The starting design is a 79-residue minibinder that rests its second and third helices against TsaE, a bacterial protein of tRNA threonylcarbamoyladenosine biosynthesis.

Target sequence: MRSVQLHLSSRCPEDTLAIARALGSCLAGGDLVALTGDLGAGKTLFCKGIGESLGISPGNITSPSFTIATRHEARLPLTHVDVYRLESVVEALEIGLDEMFAGEGVCVVEWAEKVTELLPTDCVRVTFTISDEDERAISVSAPDQPRFHGFLSRSQRFQPGG

Starting design: RPPKVKESDYDKNDPESVREVAEKFNPGIRPLSLHLFSSTREYVEKKVSGEKERRRMRARLYLRVLKLFADITEREARQ

Predicted structure:
């Protein structure tokens, strides 16, 4: 499977939201976005931006740390998953995350590295690195497919050296 | 192409029957298969005691692993 990788810079929460909205506008049913990064790196904020692009109020999106997953109804439904509290991929299987990941809407998974074995090989992968006080490096790997070309052009202003 | 798995190919109440079908179903995922079944066995041994309950839990979880592999294989066939 071919993929493209972008390295983006976010200097404030609004940049992270803009990147997330740009990606969200390219998502289709069955897509999964795997978020990886330390606590406070911007994963939930990124999910809010994706949700906004799907018509979901950002105020309705909070990390489901205790409930593991929350579904938001929309024309393209959003399943927001946070696996921080899971101890193993087998626990994820026990509670049915494999079925949630295979659903018809968009799935956004926080702490996705804990369940790598369950992730589709063609999922979008977003990695957050805290580089300074309010700065984040955001690396995005997406399948090399036409629907993600709009994301490339809309995110150009966040690329370094650009 | 690997054939589709049918319910008649295994005994859902026998975890080893499910594991054997999963390993034959898609040989290209054998390393992942060995990893997940081993991890599941360890998880079950930590979670419950008593072989009857362990066997029931393994059977249930091994079915989830089989379904995961079926989904992976279906996605690969569509690409």
């Amino acid at each position: 499977m071919r993929s493209v990788q972008l390295h983006l810079s976010s200097r404030c929460p609004e940049d992270t939201l803009a990147i997330a909205r740009a990606l969200g506008s390219c998502l289709a049913g069955g897509d999964l976005v795997a978020l990886t990064g330390d606590l406070g790196a911007g994963k939930t904020l990124f999910c809010k931006g994706i949700g906004e692009s799907l018509g979901i109020s950002p105020g309705n999106i909070t990390s489901p740390s205790f409930t593991i997953a929350t579904r938001h109804e929309a024309r393209l439904p959003l399943t927001h998953v946070d696996v921080y509290r899971l101890e193993s991929v087998v626990e994820a299987l026990e509670i049915g995350l494999d079925e949630m990941f295979a659903g018809e809407g968009v799935c956004v998974v926080e702490w996705a590295e804990k369940v790598t074995e369950l992730l589709p090989t063609d999922c979008v992968r977003v990695t957050f690195t805290i580089s300074d006080e309010d700065e984040r490096a955001i690396s995005v790997s997406a399948p090399d497919q036409p629907r993600f070309h709009g994301f490339l052009s809309r995110s150009q202003r966040f690329q370094p050296g650009g | 192409r690997p054939p589709k798995v049918k319910e008649s190919d295994y005994d859902k109440n026998d975890p080893e029957s499910v594991r054997e079908v999963a390993e034959k179903f898609n040989p290209g995922i054998r390393p992942l298969s060995l990893h997940l079944f081993s991890s599941t066995r360890e998880y079950v041994e930590k979670k419950v005691s008593g072989e009857k309950e362990r066997r029931r839990m393994r059977a249930r979880l091994y079915l989830r692993v089989l379904k995961l592999f079926a989904d992976i294989t279906e996605r690969e066939a569509r690409q």

On binder helix 2, L32, H35 and L36 gather around target E117, while T40 and Y43 meet target V90. On helix 3, R60 and L61 meet target E94, R64 pairs with target D98 and E99, and L68 and R75 lie against target L118 and P120, respectively. All structures here, and the effects of all changes, are computed rather than measured.

## Variant 1: T40W and D71M

T40W with D71M is likely a large setback for predicted binding. Beforehand, T40 rests on target V90 and D71 grazes target A102. The variant cannot be placed reliably on the target. Tryptophan may be too bulky beside V90, but the two effects cannot be separated.

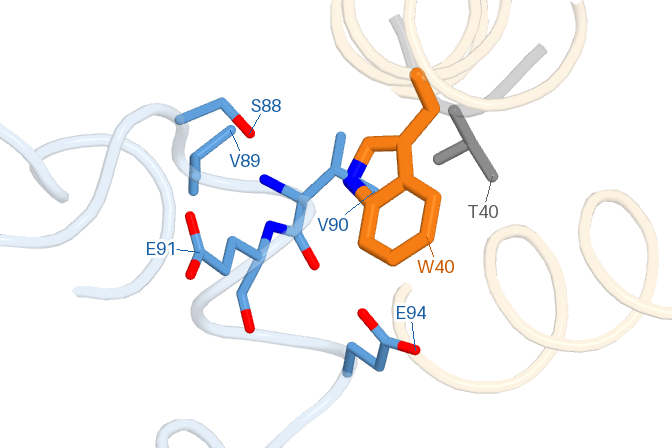
T40W overlaid on the earlier pose, with the old side chain gray, the new one orange and target residues, including V89, V90 and E94, blue. The close-ups each come from a single predicted structure, whose polar contacts are dashed; a bond that most other predictions lack is treated as absent in the text.

## Variant 2: Y43G and V65L

Predicted binding after Y43G and V65L: reduced. Y43 covers target V90, E91 and E94 and hydrogen-bonds to E94, whereas V65 only brushes target L93. Glycine removes the ring and tends to loosen helices, which may explain why no dependable pose emerges.

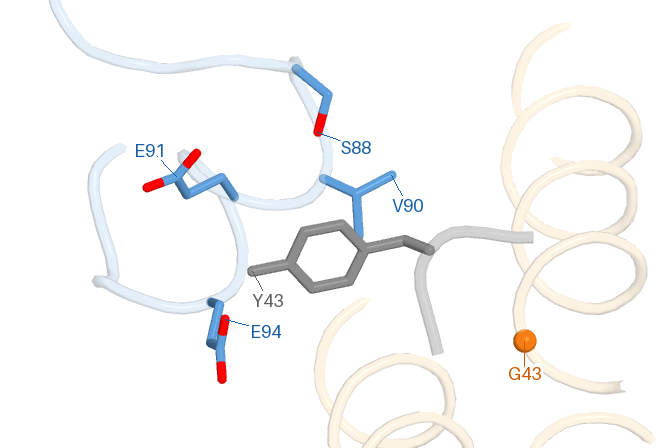
Y43G overlaid on the earlier pose, near target V90, E91 and E94.

## Variant 3: Y43Q and L61R

Let's talk about Y43Q with L61R. The pair is predicted to hurt binding badly, leaving the binder's placement uncertain. Both original side chains lie against target E94, and flexible polar replacements may fit that surface less snugly.

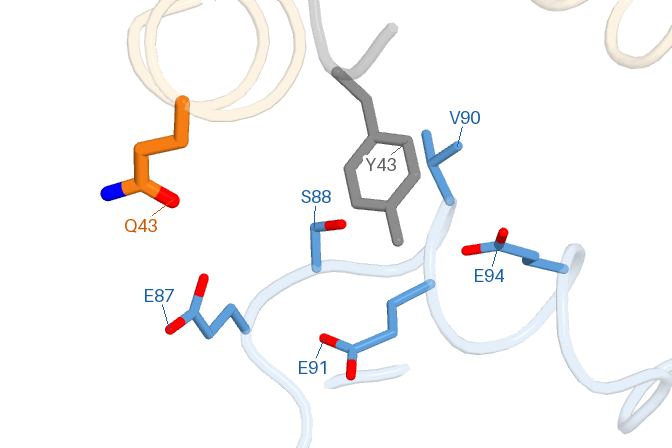
Y43Q overlaid on the earlier pose, beside target V90, E91 and E94.

## Variant 4: S39L and T40I

S39L with T40I is likely an improvement in modelled binding. I40 keeps the contact with target V90, and L39 lightly touches target V89, V90 and E117, where serine only grazed V90. Nonpolar side chains plausibly suit these valines better than hydroxyls do. Both changes carry forward into the best design so far.

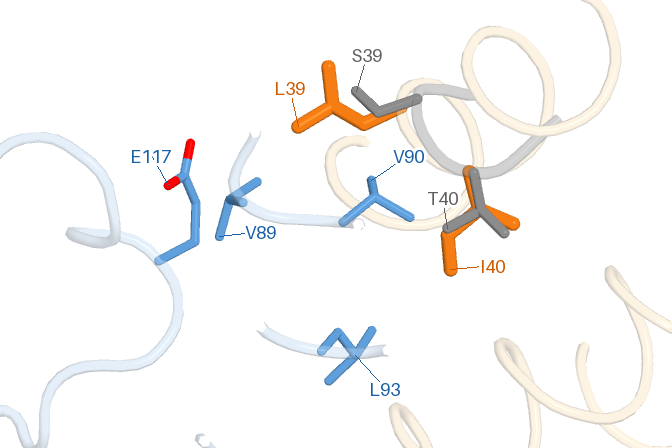
T40I and S39L with target V89, V90, L93 and E117.

## Variant 5: L36E and R75V

Computed binding after L36E and R75V: sharply reduced, with no trustworthy pose. L36 sits against target E117, so glutamate there would bring like charges together. Valine, meanwhile, cannot replace the salt bridge that R75 now makes with target D122. Either change could be responsible.

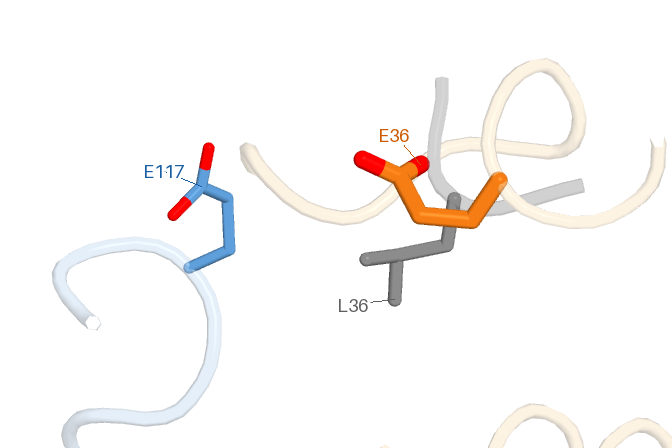
L36E beside target E117.

## Variant 6: L61H and R64I

Consider L61H with R64I. Together they greatly weaken predicted binding. L61 lies against target L93 and E94, while R64 hydrogen-bonds to the L93 backbone and forms salt bridges with target D98 and E99. The new arrangement is unresolved, but isoleucine's side chain can make none of those polar bonds.

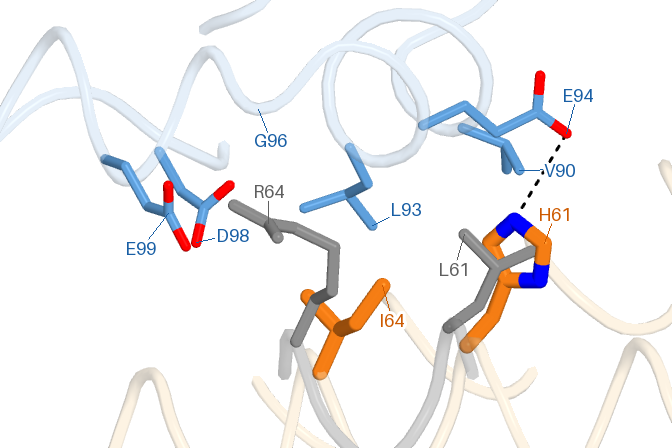
R64I and L61H near target L93, E94, D98 and E99.

## Variant 7: R64A

R64A is likely a large setback, by prediction. This time the arginine changes alone, and that is enough to leave the binder without a settled position. Its reach and charge, linking the target's L93 backbone with D98 and E99, appear to anchor helix 3.

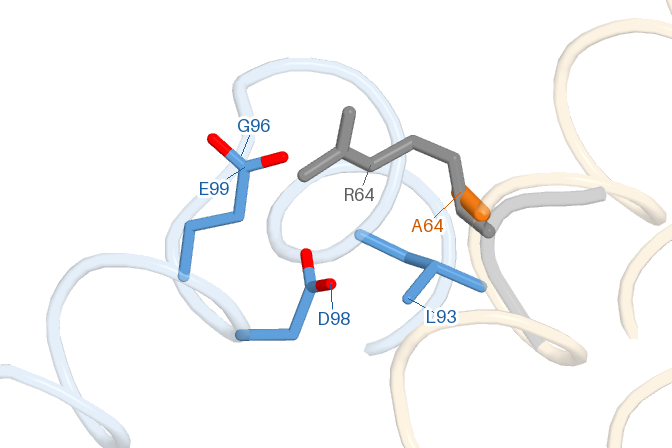
R64A overlaid on the earlier pose, near target L93, D98 and E99.

## Variant 8: E23L and I29Y

Predicted binding after E23L and I29Y: improved. Position 23, on helix 1, has no lasting target contact before or after. In a binder loop, Y29 now skims target T121, and binder E76 gains a hydrogen bond to that threonine. The benefit may be indirect, and neither change can claim it alone. Both join the best design so far.

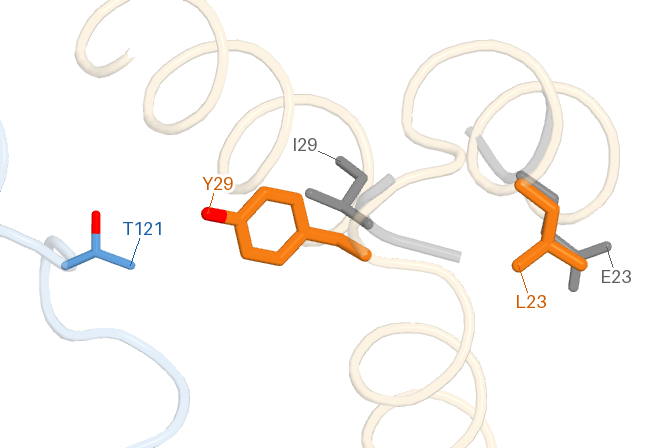
I29Y and E23L with target T121.

## Variant 9: L36P and Y43F

Let's talk about L36P with Y43F. Modelled binding suffers greatly, and the pose becomes unreliable. Proline may distort helix 2 where L36 meets target E117. Phenylalanine keeps the ring of Y43 but lacks the hydroxyl needed to bond with target E94.

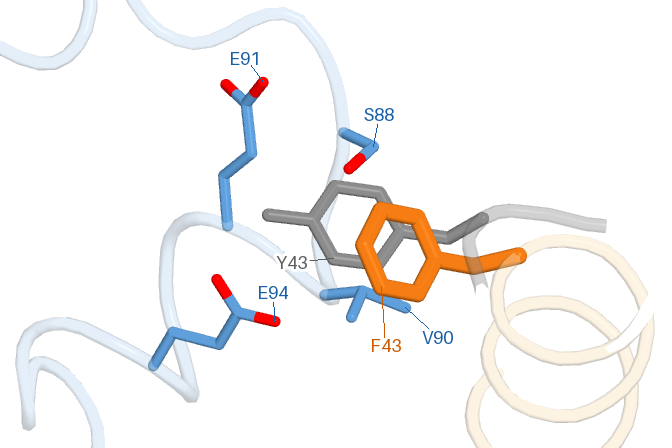
Y43F near target V90, E91 and E94.

## Variant 10: L36Y and L39H

L36Y with L39H is likely a major setback for computed binding. L36 leans on target E117, and L39 brushes target V89 and V90. Rigid, more polar rings may fit poorly here, though there is no firm pose to confirm it.

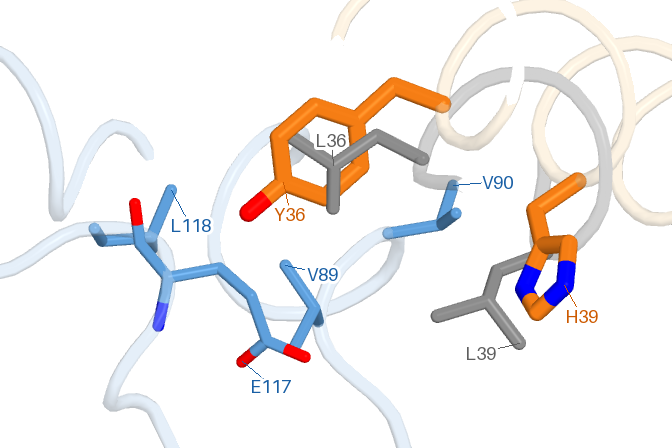
L36Y and L39H with target V89, V90, E117 and L118.

## Variant 11: R64Y and R75N

Expected binding after R64Y and R75N: much reduced, with the docking left in doubt. R64 pairs with target D98 and E99, while R75 pairs with target D122 and bonds to the target's G30 backbone. Both replacements are neutral, so lost charge pairing is a reasonable explanation.

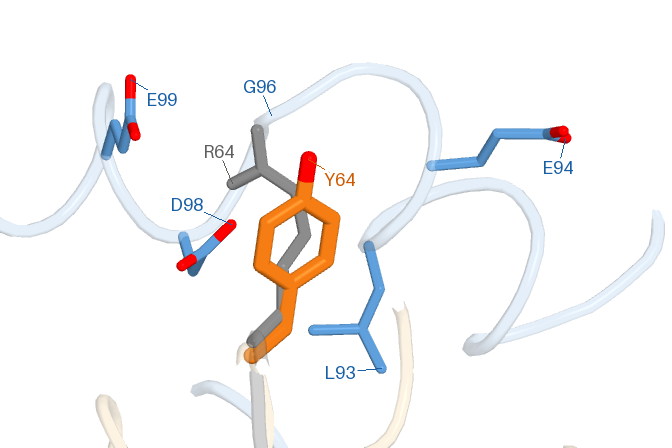
R64Y near target L93, D98 and E99.

## Variant 12: S33A and H35K

Now take S33A with H35K. The pair hurts predicted binding. Neither residue at position 33 holds a target contact. K35 stays against target E117, trading histidine's hydrogen bond for a salt bridge. The contacts do not explain the decline, but they show that a new charge pair guarantees no gain.

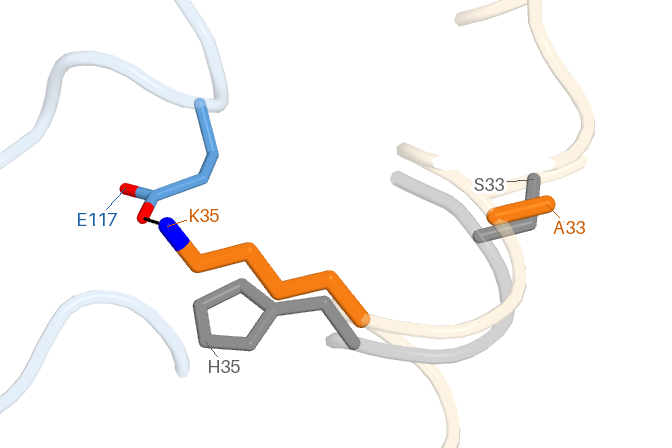
H35K and S33A with target E117.

## Variant 13: Y43I and F69W

Y43I with F69W is likely a severe setback in the predictions, and the binder finds no clear seat. Isoleucine gives up tyrosine's flat ring and its hydrogen bond to target E94. F69 only skims target E117, but a larger tryptophan could crowd its surroundings.

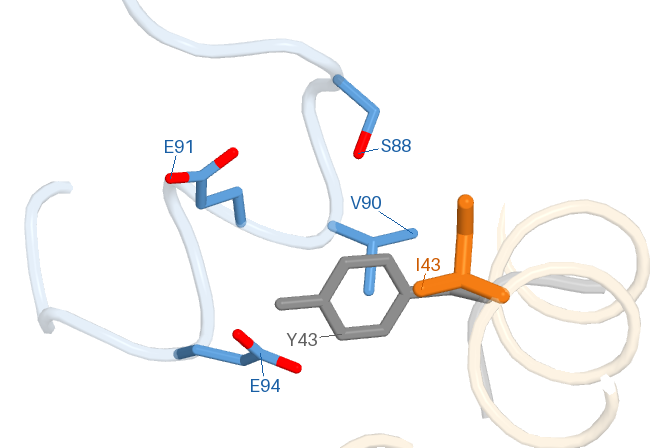
Y43I beside target V90, E91 and E94.

## Variant 14: K47L

Modelled binding after K47L: greatly reduced. In the best design so far, K47 on helix 2 forms a salt bridge with target E94, whereas leucine keeps no regular contact. Because the change comes alone, the lost bridge is the probable cause.

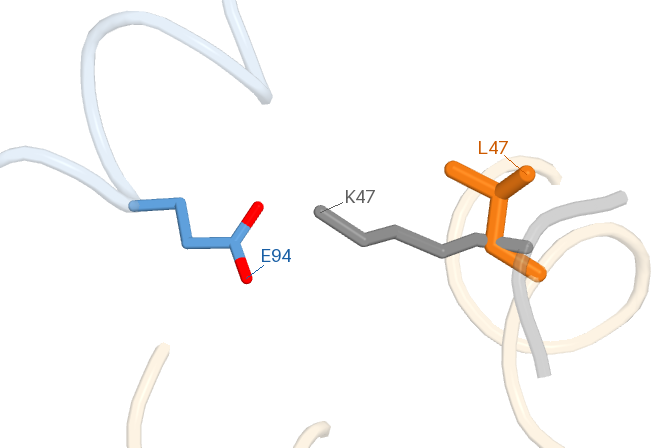
K47L with target E94.

## Variant 15: Y43N and R75K

Let's talk about Y43N with R75K. They are predicted to hurt binding substantially. N43 still meets target V90 but loses E91 and E94. K75, although positive, loses arginine's hold on target G30, P120 and D122, suggesting that shape matters alongside charge. New contacts from binder L36 to target V89 and binder I40 to target L93 do not compensate.

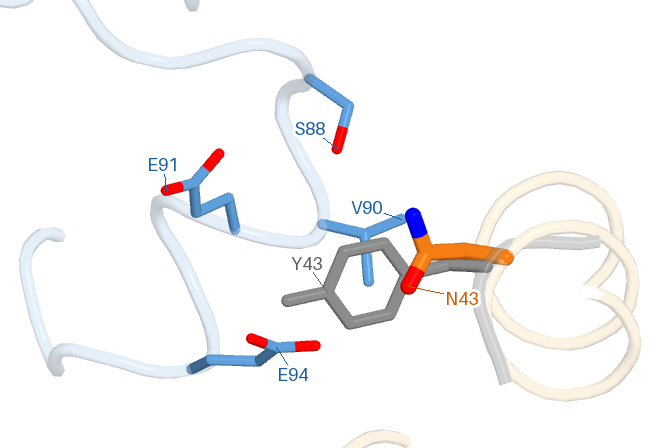
Y43N near target V90, E91 and E94.

## Variant 16: I40E and E76A

I40E with E76A is likely a large setback for predicted binding. E40 still lies against target V90, but puts a charge on a nonpolar surface, and A76 loses the hydrogen bond to target T121. Either may outweigh the contact that binder L61 gains with V90.

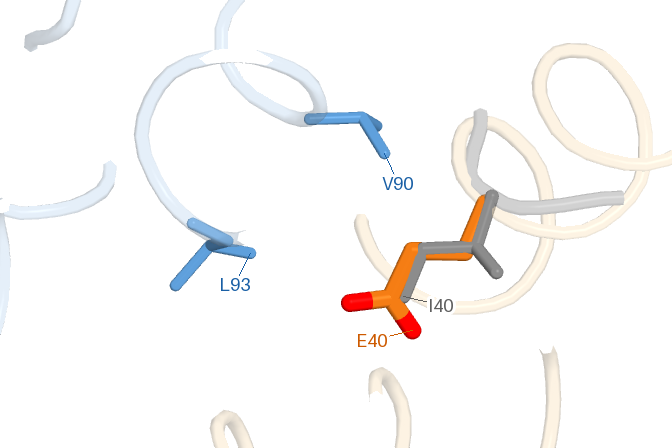
I40E with target V90 and L93.

## Variant 17: D71R

Computed binding after D71R: improved. D71, on helix 3, has no persistent target contact. Arginine reaches target D98, forming a salt bridge and a hydrogen bond to its backbone, and rests against target A102. A long, positive side chain appears to suit this acidic patch, and the change enters the best design so far.

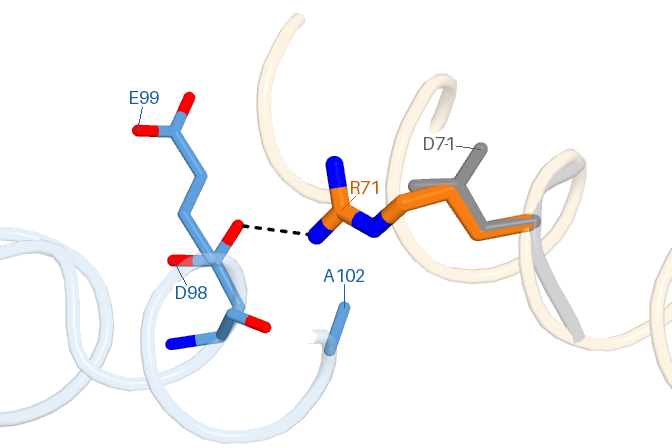
D71R with target D98, E99 and A102.

## Variant 18: N13F and E45K

Consider N13F with E45K. Predicted binding falls steeply, and the complex has no reliable arrangement. Neither N13, in a loop, nor E45, on helix 2, steadily touches the target, so the contacts offer no explanation.

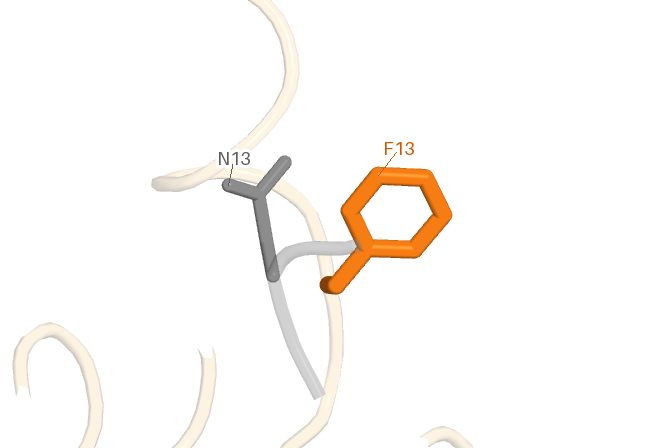
N13F overlaid on the earlier pose, with no target residue close enough to draw.

## The best design and what the target wants

The best design overall is variant 17, carrying E23L, I29Y, S39L, T40I and D71R. It ranks far above the start, and its interface is predicted with confidence.

Final design: RPPKVKESDYDKNDPESVREVALKFNPGYRPLSLHLFSLIREYVEKKVSGEKERRRMRARLYLRVLKLFARITEREARQ

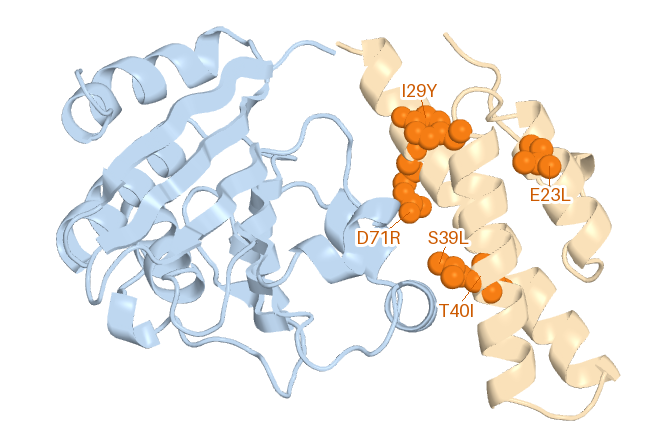
The final complex, with the target pale blue, the binder pale orange and side chains that differ from the start as orange spheres.

The predictions favor positive side chains aimed at particular target acids: binder K47 at E94, R64 at D98 and E99, R71 at D98, and R75 at D122. Single changes support positions 47, 64 and 71, while the evidence for 75 comes from pairs. Each of these arginines also hydrogen-bonds to the target backbone.

They also favor aliphatic residues at binder positions 39 and 40, beside target V90, and tyrosine at 43, where it both covers the surface and bonds to target E94. Binder L32, H35 and L36 surround target E117, and binder L61, L68 and I72 supply nonpolar contact with target L93, L118 and P120. Binder E76 and Q79 add hydrogen bonds to target T121 and D122. None of these positions is tested alone.

The predictions disfavor removing the positive charge at binder position 47 or 64. More tentatively, since the changes come in pairs, they disfavor replacing Y43 or R75 even with similar residues, placing acids or large rings at 36 or 40, and putting proline or glycine into helix 2.